Side-chain edits in a minibinder against a putative GCN5-like N-acetyltransferase

Target, a putative GCN5-like N-acetyltransferase from Pseudomonadota: MTPDCRYEWFDTPEQWRTCYELMRVLRPQLSDTDDFVQRVQRQAEQGYRLLAARSAGEVVGLAGCRLQENLLHGRFFYVDDLVTREDVRSQGIGERLLHEVRAQARRLGCVNLVLDTALGNARGQRFYYRQGLLGLGMHFREAL

Starting binder, 69 residues: MEGMERRRKQIEKFSLSQLRDALRNAERLYRRNKREYEEEGDGEEKDLENLQLLIRLLREQIRKREAEQ

The target site comprises helical residues R102, A122, Q125, R126, Y129, R130 and Q131, and loop residues L119 to N121, G132 and L134 to G137. Every structure and binding outcome here comes from prediction, not measurement. Each step makes an edit to the binder and is compared with the running best, initially the starting design.

Step 1 is R28I in helix 2. The starting design has no reliable placement on the target, so its residues have no assignable contacts. One would expect this variant to bind about as tightly as the running best, and the edit is not kept. I28 makes no consistent contact with the target.

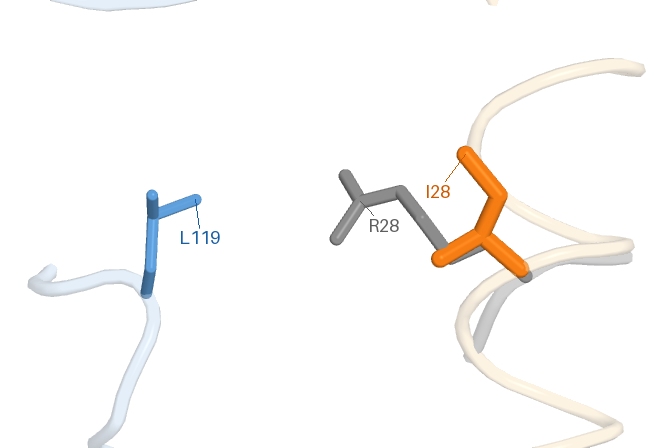
R28I with target L119, showing the old side chain in gray, the new one in orange and target residues in blue. In every panel, a dashed line is a polar contact in that particular model; the text counts only contacts that most of the models share.

Step 2 is A26R, also in helix 2 of the unplaced starting design. The binder is predicted to underperform the running best, and A26 stays. The variant cannot be placed reliably either, so no contacts explain the decline.

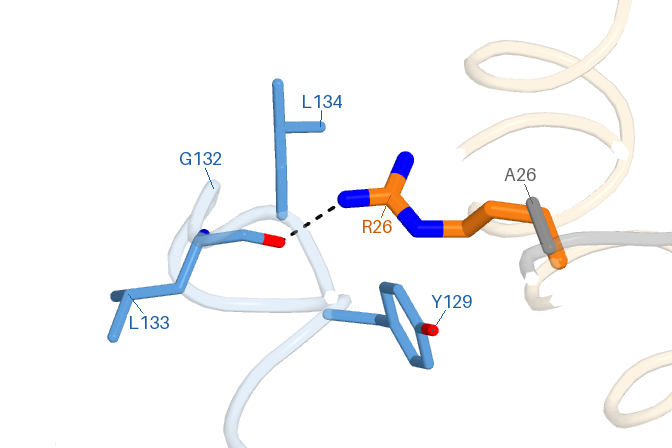
A26R with target Y129, G132, L133 and L134.

Step 3, R6A, shortens a helix 1 arginine whose partners are undefined. Carrying this edit, the modelled complex appears about as stable as the running best, and R6 stays. A6 finds no lasting partner on the target.

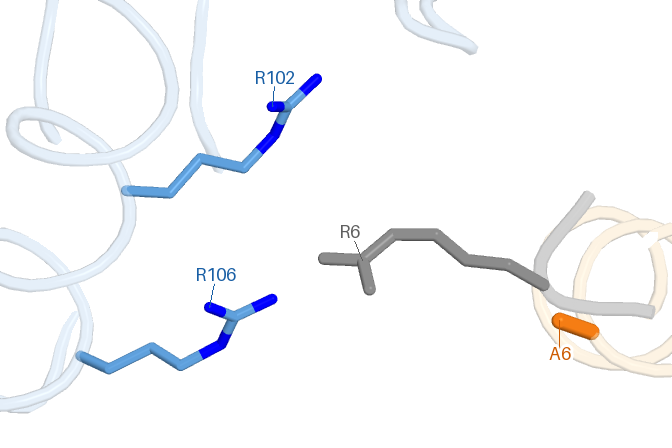
R6A with target R102 and R106.

Step 4 is L51Y in helix 3, again with no defined contacts beforehand. The likely result is no change in binding, and the edit is set aside. Y51 rests against target Y129, but this aromatic pairing brings no evident advantage.

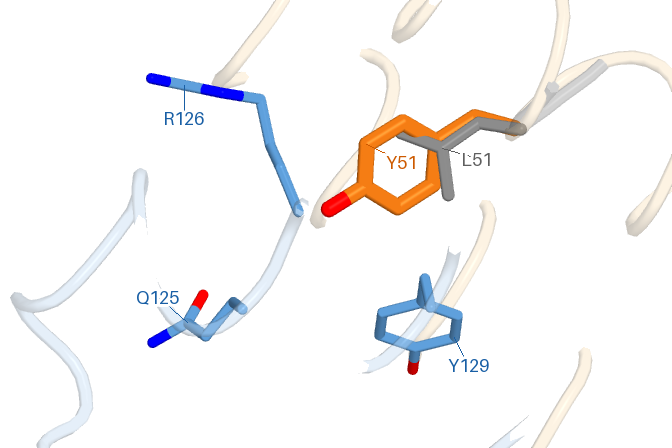
L51Y with target Q125, R126 and Y129.

Step 5, D21I, replaces a helix 2 aspartate with no assigned partner. Binding is expected to be about as tight as in the running best, which remains the starting design. I21 meets target L136, a nonpolar match that seems insufficient by itself.

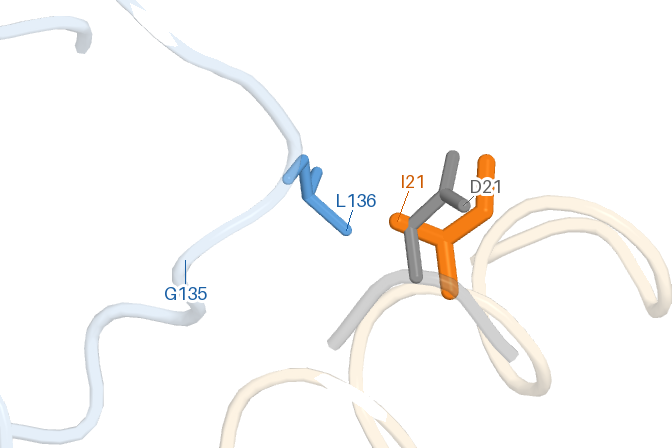
D21I with target G135 and L136.

Step 6 is E36L, at a helix 2 glutamate whose contacts are likewise unknown. In the prediction, the binder outperforms the running best and replaces it. L36 only grazes target A122 and R126. Such light contact does not account well for the gain, although leucine's preference for helices may contribute.

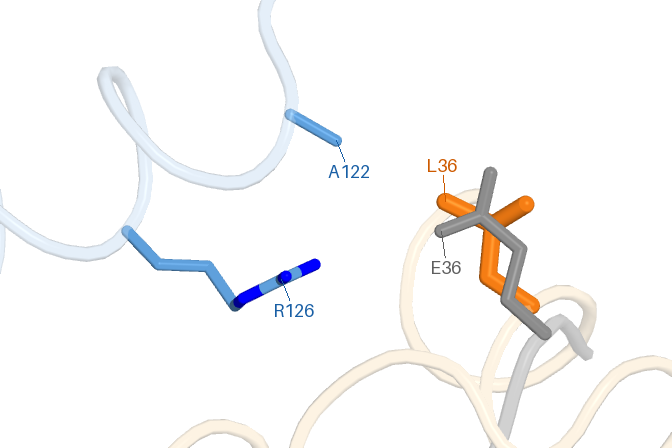
E36L with target A122 and R126.

Step 7 is L29F in helix 2, where the leucine lies against target Y129. With this edit, the modelled complex appears far more stable than the running best, and F29 is carried forward with L36. The ring contacts target A122, Q125, R126 and Y129. It probably covers this helical face more fully than leucine does, enough to outweigh a lost salt bridge between binder D47 and target R126.

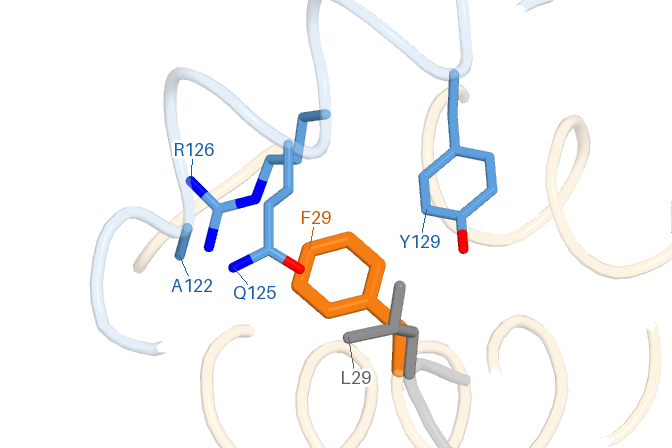
L29F with target A122, Q125, R126 and Y129.

Step 8, A22Y, enlarges a helix 2 alanine that sits against target L134. In short, much worse binding is likely, and the edit is dropped. Y22 spans target L134, G135 and L136, and binder R6, R7 and Q10 gain hydrogen bonds to the target backbone. Binder F14, however, loses its packing against target L136, suggesting that the added bulk disturbs an existing fit.

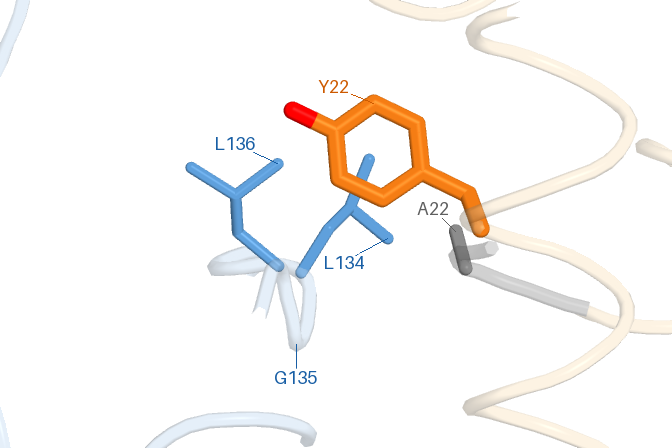
A22Y with target L134, G135 and L136.

Step 9 is D21E in helix 2, where the aspartate now brushes target G135 and L136. One would expect binding about as tight as that of the running best, and D21 stays. The longer glutamate packs against target L136. As with isoleucine earlier, reaching that leucine from this position seems to add little.

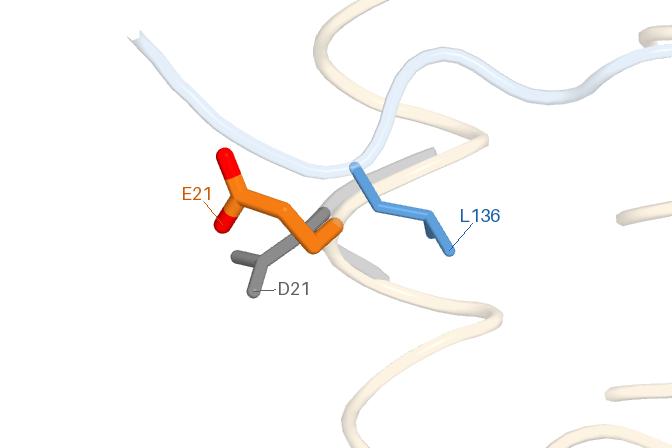
D21E with target L136.

Step 10, A22L, returns to the helix 2 alanine beside target L134. The binder is computed to fall short of the running best, and A22 is retained. L22 contacts target L134 and L136, binder Q10 engages target G132 and L134, and binder D47 regains its bridge to target R126. Since leucine fares worse and tyrosine far worse, the space probably suits a small side chain.

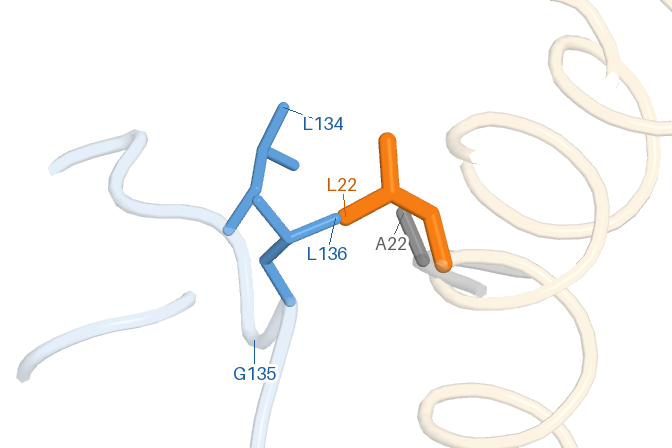
A22L with target L134, G135 and L136.

Step 11 is R7A in helix 1, where the arginine lightly touches target Y129. The predicted complex appears more stable than the running best, and A7 joins F29 and L36. A7 only skims target G132 and L134, but binder R6 now packs against target R102, and binder R6 and Q10 hydrogen-bond to the backbone of target Q131 and G132, respectively. Binder A22 loses its packing against target L134. Removing the long side chain may let helix 1 settle so that its neighbours engage.

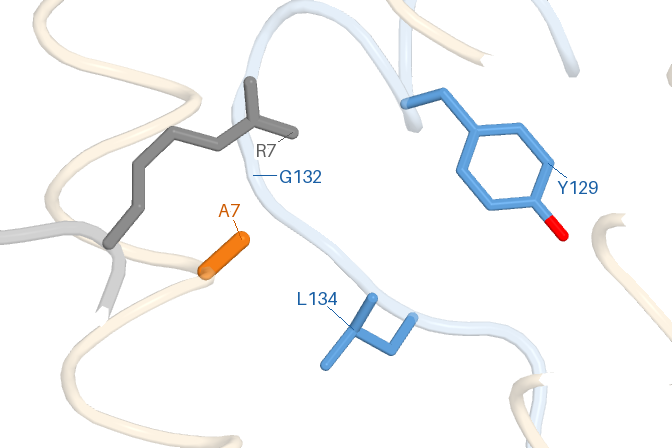
R7A with target Y129, G132 and L134.

Step 12, G43E, alters a loop glycine in marginal contact with target R126. The likely outcome is worse binding, so G43 stays. E43 holds no steady contact. Binder D21, A26 and Y37 gain packing, but binder R32 loses its hydrogen bonds to the backbone of target L119 and G120, and its packing against the latter. Glycine may permit a loop shape that keeps this end of the binder in position.

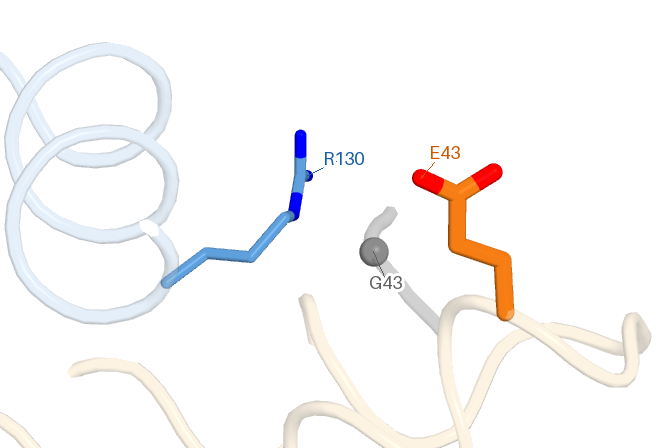
G43E with target R130, the old binder superimposed on the new pose.

Step 13 is F29L, replacing the helix 2 ring that covers target A122, Q125, R126 and Y129. This variant is expected to bind far more weakly than the running best, and F29 stays. Leucine reaches only target Q125 and Y129. Together with step 7, this supports the inference that the ring's broader coverage matters.

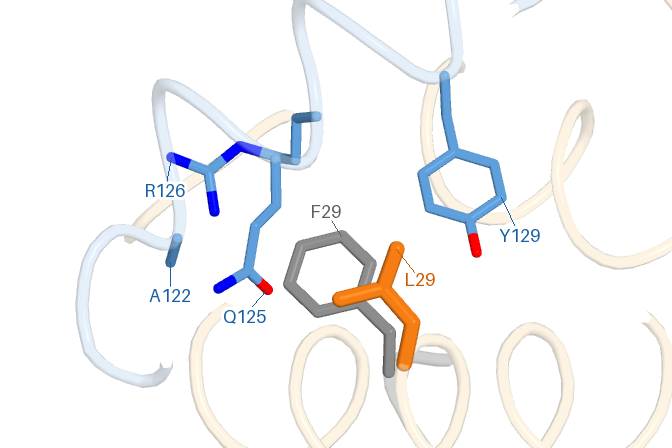
F29L with target A122, Q125, R126 and Y129.

Step 14 is G3Q in helix 1, where the glycine just reaches target R130, Q131 and G132. The binder is predicted to underperform the running best, and the edit is discarded. Q3 packs against target R130 and Q131, and binder A22 regains target L134, but binder Q10 loses its hold on target G132 and L134. A side chain here may shift helix 1 out of its favored position.

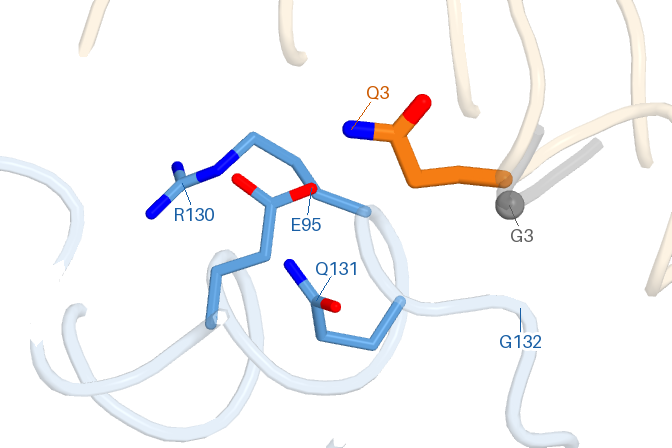
G3Q with target E95, R130, Q131 and G132.

Step 15, A26Y, replaces a helix 2 alanine in faint contact with target Y129. Carrying it, the modelled complex appears far less stable than the running best, and A26 stays. Y26 lies against target Y129 and L134 and hydrogen-bonds to the backbone of target L133 and G135, while binder D47 bridges to target R126. Yet binder R6 loses its bond to target Q131, and binder N25 and F29 lose packing against target G135 and A122, respectively. The large ring plausibly acts as a wedge, consistent with the earlier decline with arginine.

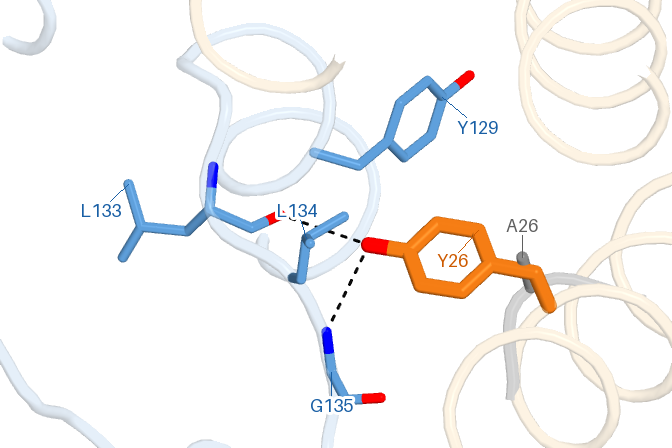
A26Y with target Y129, L133, L134 and G135.

Step 16 is G3E, at the helix 1 glycine bordering target R130, Q131 and G132. In brief, worse binding is likely, and G3 is retained. E3 only grazes target R130. Binder R6 and A22 gain packing against target G132 and L134, respectively, but binder Q10 again loses both of those partners. Because neutral glutamine behaves similarly, size is a likelier cause than charge.

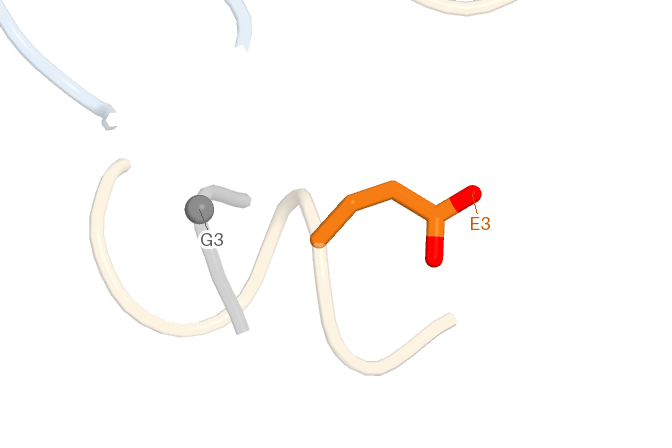
G3E, the old binder superimposed on the new pose, with no target residue near enough to be drawn.

Step 17 is D47H in helix 3, where the aspartate packs against target R126 and forms a salt bridge with target R130. One would expect far weaker binding than with the running best, and D47 stays. H47 keeps the packing but not the salt bridge, suggesting that a mostly neutral ring cannot replace a negative charge beside these arginines.

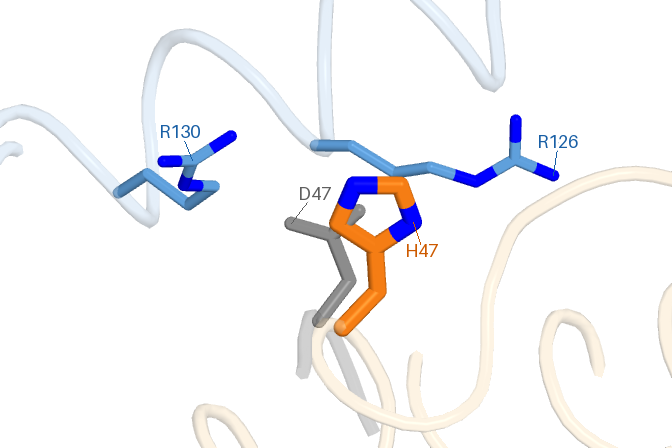
D47H with target R126 and R130.

The overall best design carries R7A, L29F and E36L. Its interface is confidently modelled, and it is predicted to bind far better than the starting design.

Final sequence: MEGMERARKQIEKFSLSQLRDALRNAERFYRRNKRLYEEEGDGEEKDLENLQLLIRLLREQIRKREAEQ

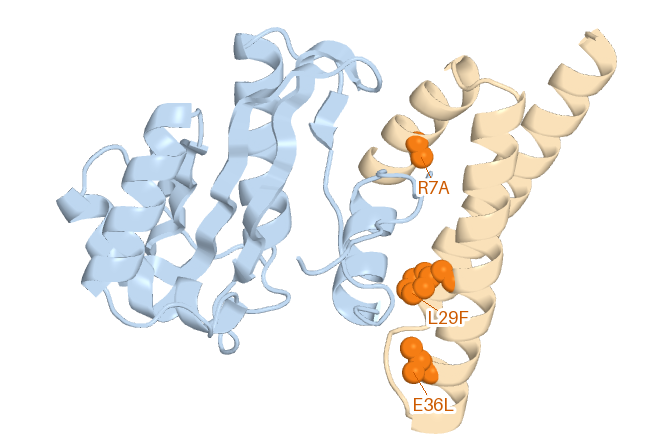
The whole final complex, with the target in pale blue, the binder in pale orange and side chains that differ from the start as orange spheres.

The predictions favor a nonpolar center built on binder F29, whose ring covers target A122, Q125, R126 and Y129. Binder L51 and L54 also meet target Y129, while binder F14 and L54 cover target L134, with F14 extending to L136. Beside this patch, the target's arginines appear to suit acidic partners: binder D47 pairs with target R130, and binder D42 with target R126, which also hydrogen-bonds to binder N33. Polar binder residues R6, Q10, N25 and R32 bond to the target backbone. Of these interface positions, 10, 14, 25, 32, 33, 42 and 54 are not varied, so their roles rest on the modelled structure alone.

The predictions also favor leucine at binder position 36 and small residues around the interface: glycine at 3 and 43, and alanine at 7, 22 and 26. They argue against enlarging those small residues, trading F29 for leucine, or giving up the charge of D47. Added contacts are a poor guide here, since a bulky side chain can touch more of the target while costing its neighbours their interactions.